# Nanobody design against Pontibacter MtrA

The target is decaheme cytochrome c MtrA from Pontibacter, possibly a single domain of it: MNQTELTELVLGLKDKGLTVAFAESCTAGMLASEFVKAKGSSDVLKGSLVVYQPSVKQKLLGVKKETLDLYTAESQQVTNEMVMGLKKALDADISIATTGLAGPGASENEEKPVGTMFVSFLYDGKAEEFREVFKGNTESIRKQLVEFIFKKLKGVLEQHYDR

The starting nanobody, numbered sequentially rather than by an antibody scheme: QVQLVESGGGSVQAGGSLRLSCAASGSTSSIQTFGWFRQAPGKEREGVAALLREYGITYYADSVKGRFTVSLDNAKNTVYLQMNSLKPEDTALYYCAANTYSSFGLPPPSEYAYWGQGTQVTVSA

In silico complex, binder last:
């Protein structure tokens, strides 16, 4: 998504009076940083919480220790709990959470290779989950994840709110 | 531990309605997702509906959308499946399921920790 497309998305969200919040892990603030490059983002982005370590996911977003122990911090189950905690904490119209494996040294395995990302959206009484596997080095994987999230957010605006 | 008991099954003619109930007992405050499954003779168990307890978000299989409604009575710890416009292909053993984490969508049976024993629904032509 180029800068013009991102600006159109953010201005579209602003025109609807919608707010957005993020819960970030492996993107480490990149999601919010890229979002605010768009004109109008100060009226749309309510905030972003970088919950990098598992204990911070518990403390700030109420992720259950049992879920972390059973599924690991890089899982759809944890990401779903993150997005629900984010809604409680910031109460944005659209809450988005993500976890995943941008590089080696975490919970990767044959079913969950490096590049595996989990995304959860919560908006207007709807909840959706997404799982993708991106390829490349760590920086490229994080950029692809950010682009994926912005494209999904555009879909939410156009298919749900513009109707 | 969580125990689930289904009720409300029976026989009905096509076009009719039934309401299934699933009463949960035990550690019910830990339940985050309820699911309804069904299994017809010679077929695999399939997801019918799910309810995410937080926010009351519901999901349905395409084959039942617009005909079935899942709901929860938190005071009674009871989840319901209202089945309208029933068809012979809805004939199956219906199961209630539950889990202690939040699922978005219709997860497969292997992801549910607790199961009822099932209630039979038979729809005659």
């Amino acid at each position: 998504m180029n800068q013009t497309e991102l600006t159109e998305l953010v201005l579209g969200l602003k025109d609807k009076g919608l707010t957005v919040a993020f819960a970030e892990s492996c993107t480490a603030g990149m999601l919010a940083s890229e979002f605010v490059k768009a004109k109008g983002s100060s009226d749309v982005l309510k905030g972003s919480l970088v919950v990098y370590q598992p204990s911070v996911k518990q403390k700030l977003l109420g992720v259950k220790k049992e879920t972390l122990d059973l599924y690991t911090a890089e899982s759809q189950q944890v990401t779903n709990e993150m997005v629900m905690g984010l809604k409680k904490a910031l109460d944005a119209d659209i809450s988005i959470a993500t976890t995943g494996l941008a590089g080696p040294g975490a919970s990767e395995n044959e079913e969950k290779p490096v590049g595996t990302m989990f995304v959860s959206f919560l908006y207007d009484g709807k909840a959706e989950e997404f799982r993708e596997v991106f390829k490349g080095n760590t920086e490229s994987i994080r950029k692809q994840l950010v682009e994926f999230i912005f494209k999904k957010l555009k879909g939410v605006l156009e298919q749900h709110y513009d109707r | 531990q969580v125990q689930l008991v289904e009720s409300g099954g029976g026989s009905v003619q096509a076009g009719g309605s039934l309401r299934l109930s699933c009463a949960a007992s035990g550690s019910t405050s830990s339940i985050q997702t309820f699911g309804w499954f069904r299994q017809a003779p010679g077929k695999e168990r399939e997801g019918v509906a799910a309810l995410l307890r937080e926010y009351g978000i519901t999901y349905y299989a395409d084959s039942v959308k617009g005909r079935f409604t899942v709901s929860l009575d938190n005071a009674k710890n009871t989840v319901y499946l209202q089945m309208n416009s029933l068809k012979p292909e809805d004939t199956a053993l219906y199961y209630c399921a539950a889990n202690t984490y939040s699922s978005f969508g219709l997860p497969p049976p292997s992801e549910y920790a607790y199961w009822g024993q099932g209630t039979q629904v038979t729809v005659s032509a």

All structures and binding effects described here are computed, not measured.

Step 1. The nanobody takes two swaps, E54F in CDR2 and F104T in CDR3. E54 touches target M84 and forms a salt bridge with K88. F104 lies between a target helix (N80, V83, M84) and strand (A127, E128, E129), its backbone hydrogen-bonded to E129. The variant ranks far worse, and the model cannot place it confidently. Losing the charge pair, the buried ring or both could be responsible.

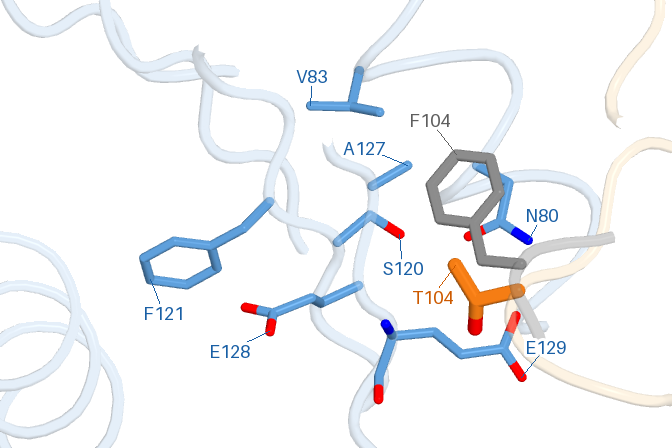
F104T placed on the starting pose near target N80, V83 and A127 to E129, with the old side chain gray, the new one orange and the target blue. Dashes in these pictures mark polar contacts in a single prediction; the text goes by what most predictions agree on, which may be fewer bonds.

Step 2. Y101N and F104W both alter CDR3, where Y101 rests against target Y71 and Q77 and F104 sits between helix and strand. The pair is predicted to impair binding severely. No reliable complex emerges. Tryptophan may be too bulky or asparagine too polar, but the effects cannot be separated.

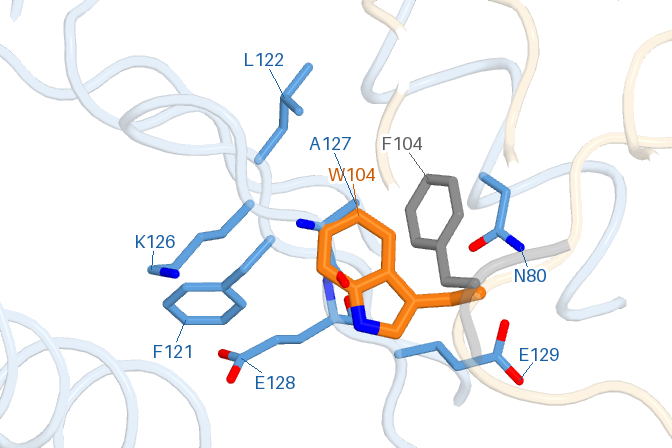
F104W placed on the starting pose near target N80, F121 and A127 to E129.

Step 3. Y101M replaces the ring beside target Y71 and Q77, while S102H replaces a serine that touches M84 and bonds to N80 through its backbone. The design ranks about the same and is not kept. M101 retains only Y71, and H102 preserves serine's contacts. Position 101 apparently needs no ring, and a backbone bond can survive a change of side chain.

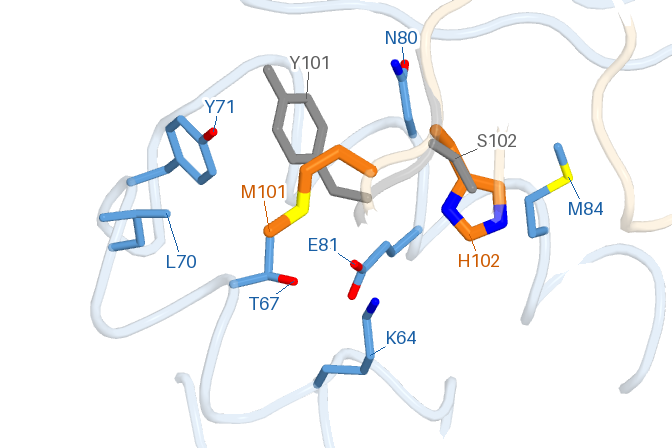
Y101M and S102H with target Y71, N80, E81 and M84.

Step 4. F104G, on its own, removes the side chain wedged between the target's M84 helix and A127 strand. By the model, this nanobody is far less likely to bind. It has no dependable pose. Glycine would empty the groove and loosen the loop, which suggests that F104 is an anchor.

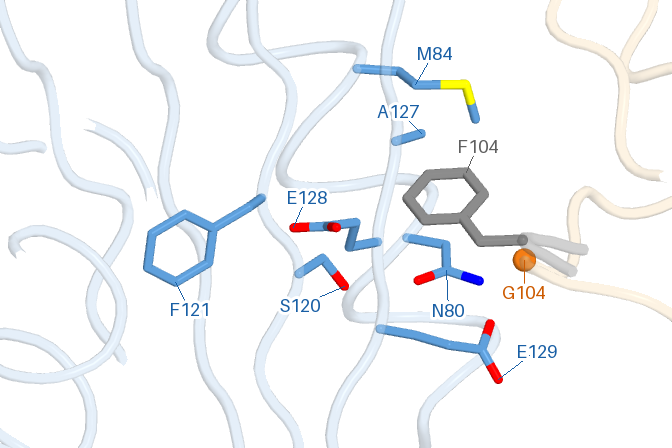
F104G placed on the starting pose near target N80, M84 and A127 to E129.

Step 5. CDR2 receives L52I, I57L and Y59F. L52 touches target M84, I57 lies along G125, K126 and A127, and Y59 hydrogen-bonds to the A127 backbone. The result is inferior by the score. I52 still meets M84, L57 shifts to M84 and L122, and F59 touches A127 without the bond. Binder E54 and S102 also lose M84. The missing hydroxyl is one plausible cause among several.

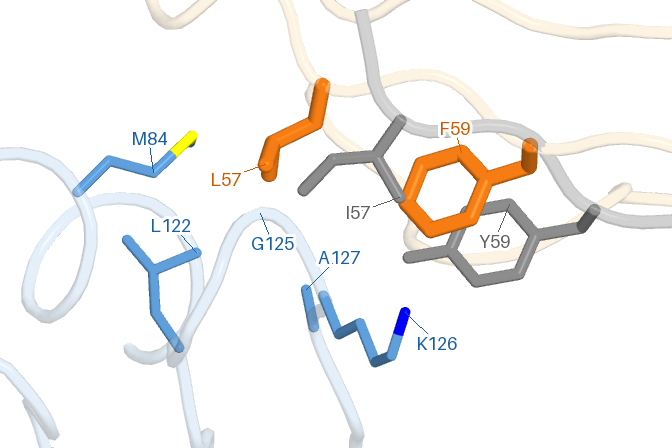
I57L and Y59F with target M84, L122 and G125 to A127.

Step 6. Y101D puts an acid in place of the tyrosine that meets target Y71 and Q77. It ranks far worse, with no trustworthy placement on the target. Since methionine was tolerated in step 3, the likely trouble is a short, charged group on a patch that suits nonpolar packing, perhaps compounded by nearby target E81.

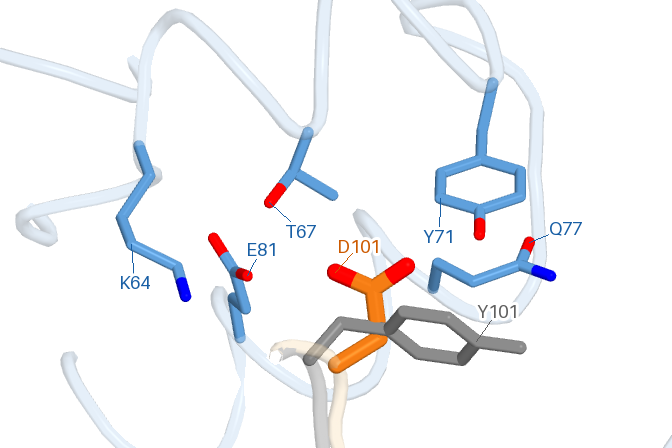
Y101D placed on the starting pose near target Y71, Q77 and E81.

Step 7. G105R adds a side chain at a CDR3 position that has no lasting contact with the target. The swap is predicted to improve binding, and this becomes the working design. R105 lies against target E129 and forms a salt bridge with it, while binder F104 now also reaches S120. Pairing a positive charge with that acid probably secures the loop beside its anchor.

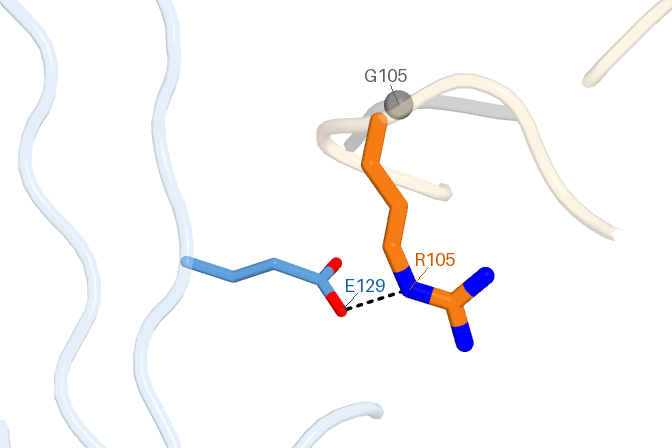
G105R with target E129.

Step 8. Y59M replaces the tyrosine bonded to the backbone of target A127. The variant is far inferior by the score. M59 finds no stable contact, and its neighbours rearrange. Binder Y55 trades L122 for K88, I57 gains L122, T100 loses its bond to K64, and S102 leaves M84. The tyrosine seems to help hold the whole interface in position.

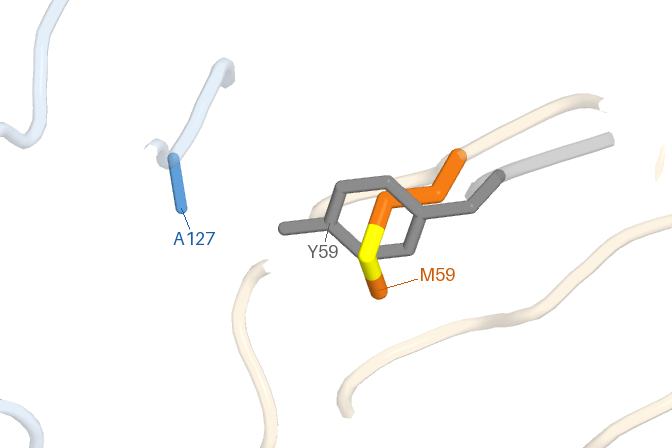
Y59M with target A127.

Step 9. Y59R offers a different hydrogen-bond donor in place of tyrosine's link to target A127. The model finds this design much less likely to bind and settles on no convincing pose. Being a donor is apparently not enough. The rigid ring may be needed to aim a neutral hydroxyl at the strand.

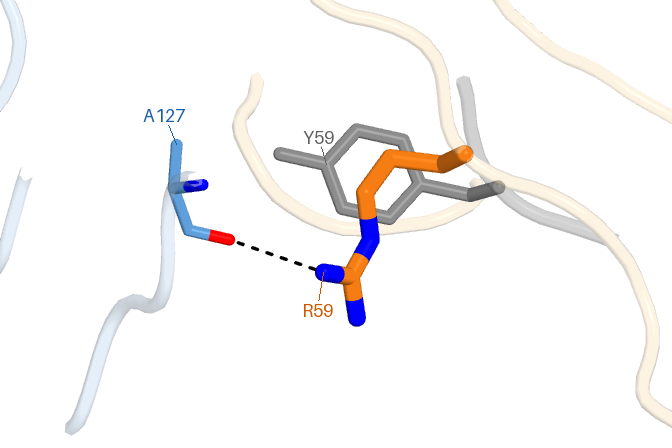
Y59R with target A127.

Step 10. Y55F removes the hydroxyl from a CDR2 ring that now touches target M84 and L122. The ranking is essentially unchanged, so the working design keeps its tyrosine. F55 meets M84, K87, K88 and L122. This hydroxyl looks dispensable, probably because the ring does the packing.

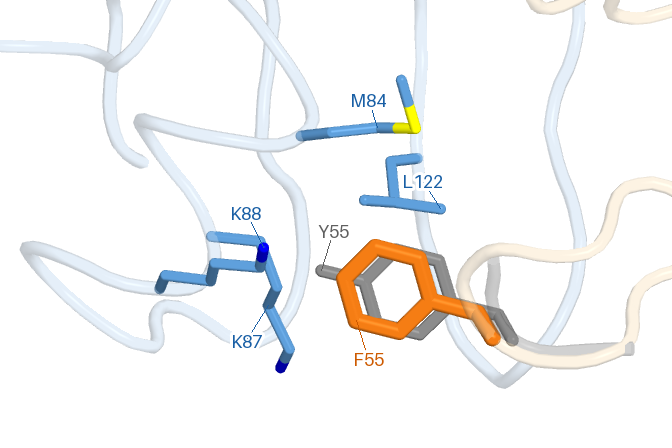
Y55F with target M84, K87, K88 and L122.

Step 11. Y59D and R105S change the residues that bond to target A127 and pair with E129, respectively. Together they are predicted to impair binding heavily, and the complex cannot be modelled with confidence. Aspartate is too short to mimic tyrosine and serine cannot form a salt bridge, so both polar links are probably lost.

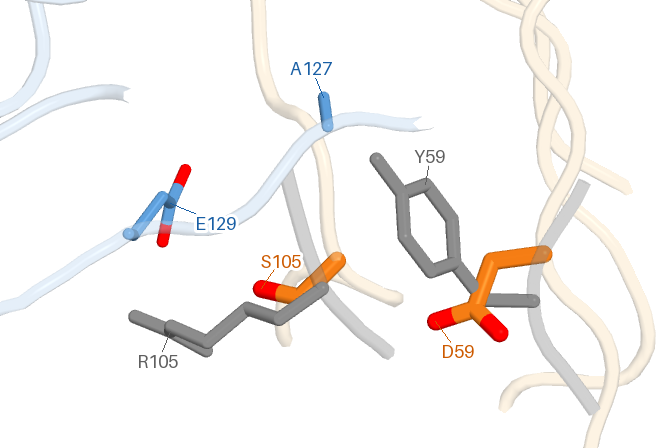
Y59D and R105S with target A127 and E129.

Step 12. Y55W enlarges the ring on target M84 and L122, and S102T adds a methyl beside N80 and M84. This combination ranks worse. W55 touches M84, K87 and K88 but misses L122, while T102 keeps serine's contacts. Either the larger ring or the branched threonine may fit awkwardly.

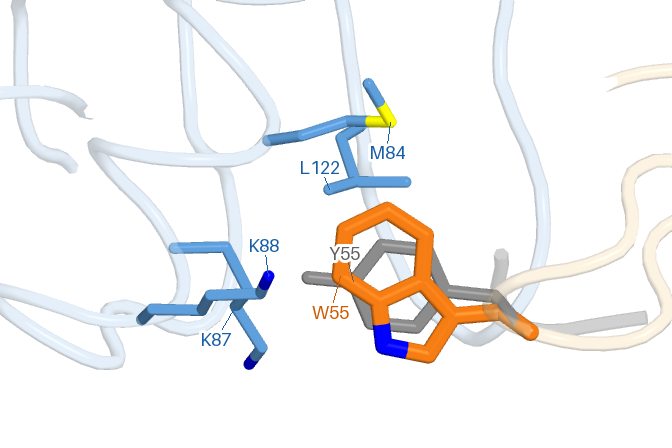
Y55W with target M84, K87, K88 and L122.

Step 13. Y55L, F104M and R105Q replace the ring on target M84 and L122, the anchor in the groove, and the partner of E129. By the score, the outcome is greatly inferior. Yet L55 keeps its contacts, M104 loses only S120, and Q105 hydrogen-bonds to E129, although binder E54 slips off M84. Flexible chains and a neutral amide may reach the same residues without matching the grip of rings and a charge.

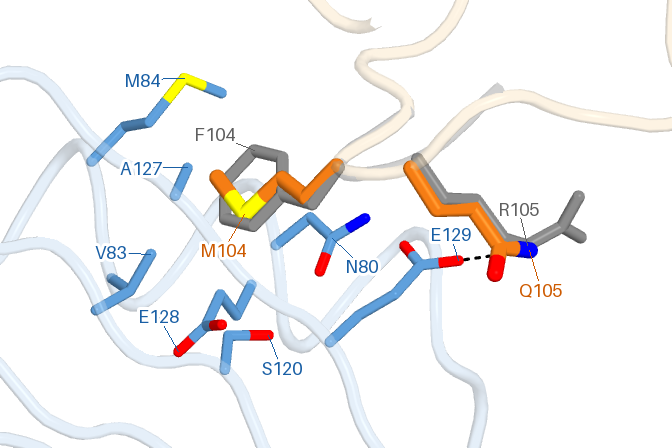
F104M and R105Q with target N80, V83, M84, S120 and A127 to E129.

Step 14. The swaps are L52T, Y55E and T100V. L52 now only grazes target A127, Y55 covers M84 and L122, and T100 makes a backbone bond to K64. The variant is less likely to bind, by the model. T52 and V100 have no persistent contacts, E55 keeps only M84, and binder E54 loses M84. An acid probably covers this greasy patch poorly, and it forms no salt bridge with the nearby lysines, though the other swaps may contribute.

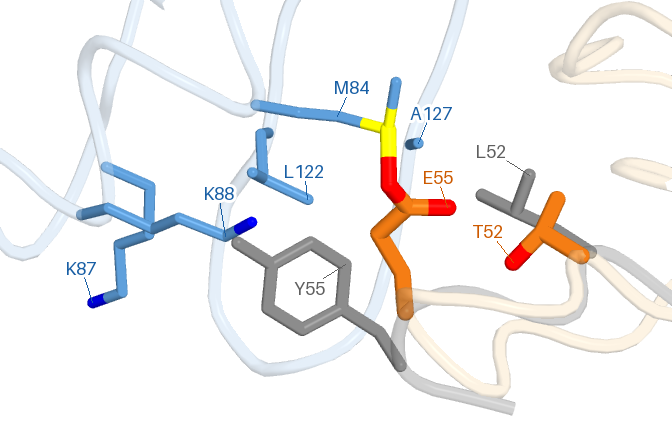
Y55E and L52T with target M84, K87, K88, L122 and A127.

Step 15. I57Y puts a ring where isoleucine follows target G125 to A127, and R105K changes the base paired with E129. The design ranks much worse. K105 keeps the salt bridge, while Y57 trades K126 for L122. Elsewhere, binder E54 loses M84, Y55 loses L122 and T100 loses K64. The added bulk may displace CDR2, but lysine is not cleared of blame.

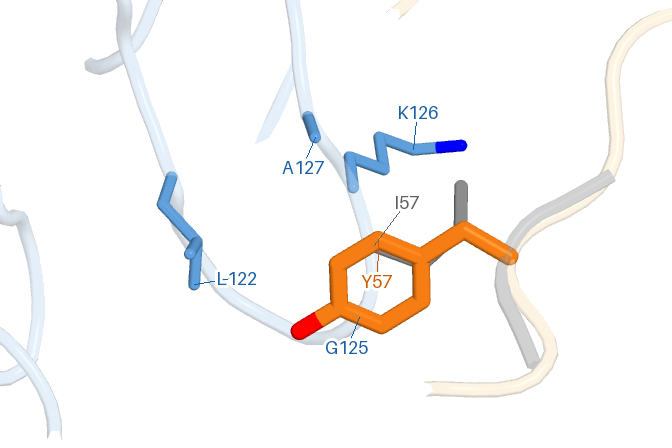
I57Y with target L122 and G125 to A127.

Step 16. Y55F returns at the ring on target M84 and L122, now alongside P107A, at a CDR3 proline with no regular target contact. The pair is superior by the score, and both swaps join the working design. F55 again adds K87 and K88, while A107 stays off the target. Because Y55F alone was neutral, the gain points to P107A or the combination. The contacts do not explain it, though the loop may settle more easily without proline.

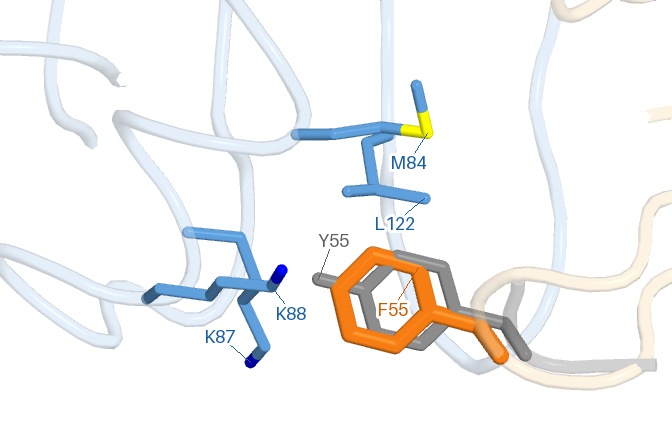
Y55F with target M84, K87, K88 and L122.

Step 17. Y101V, S102A and S103P rewrite a stretch of CDR3. Y101 meets target Y71 and Q77, S102 meets N80 and M84, and S103 brushes N80 and E129. The trio is predicted to improve binding and is carried forward. Each new residue keeps its predecessor's contacts, and Q32 in the binder's CDR1 gains a hydrogen bond to target E81. Smaller side chains may let CDR1 approach, and proline may stiffen the loop, but no swap can be credited individually.

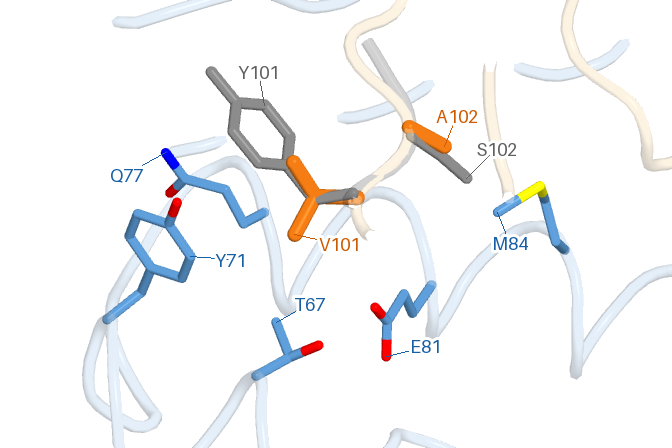
Y101V and S102A with target Y71, Q77, E81 and M84.

The best design overall carries Y55F, Y101V, S102A, S103P, G105R and P107A. It ranks far better than the start, and its interface is predicted with confidence: QVQLVESGGGSVQAGGSLRLSCAASGSTSSIQTFGWFRQAPGKEREGVAALLREFGITYYADSVKGRFTVSLDNAKNTVYLQMNSLKPEDTALYYCAANTVAPFRLAPPSEYAYWGQGTQVTVSA

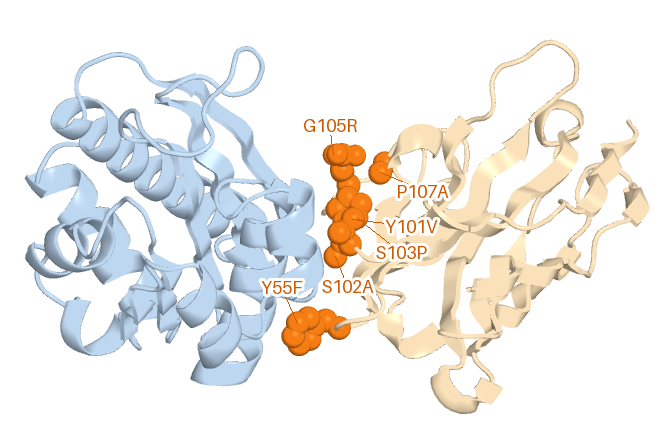
The final complex, with the target pale blue, the binder pale orange and side chains that differ from the start as orange spheres.

The predictions favor a binder that fills the groove between the target's M84 helix and A127 strand, then fastens itself to that strand. On the binder, this means phenylalanine at 104, tyrosine at 59 to bond with the target's A127 backbone, and arginine at 105 to pair with target E129.

Around that core, they favor phenylalanine or tyrosine at binder position 55, over target M84 and L122. The best design also keeps E54 paired with target K88 and I57 along the turn into the strand. Position 101 accepts tyrosine, methionine or valine against target Y71. Position 102 bonds through its backbone and tolerates several side chains, with alanine followed by proline in the best design. CDR1 completes the edge, with S30 bonded to target K64 and Q32 to E81.

The clearest things to avoid, by the model, are stripping the side chain from 104, replacing Y59 and putting an acid at 101. Other replacements at 104 and 105, extra bulk at 55 or 57, and an acid at 55 also look unfavorable, though they were tried only alongside other swaps.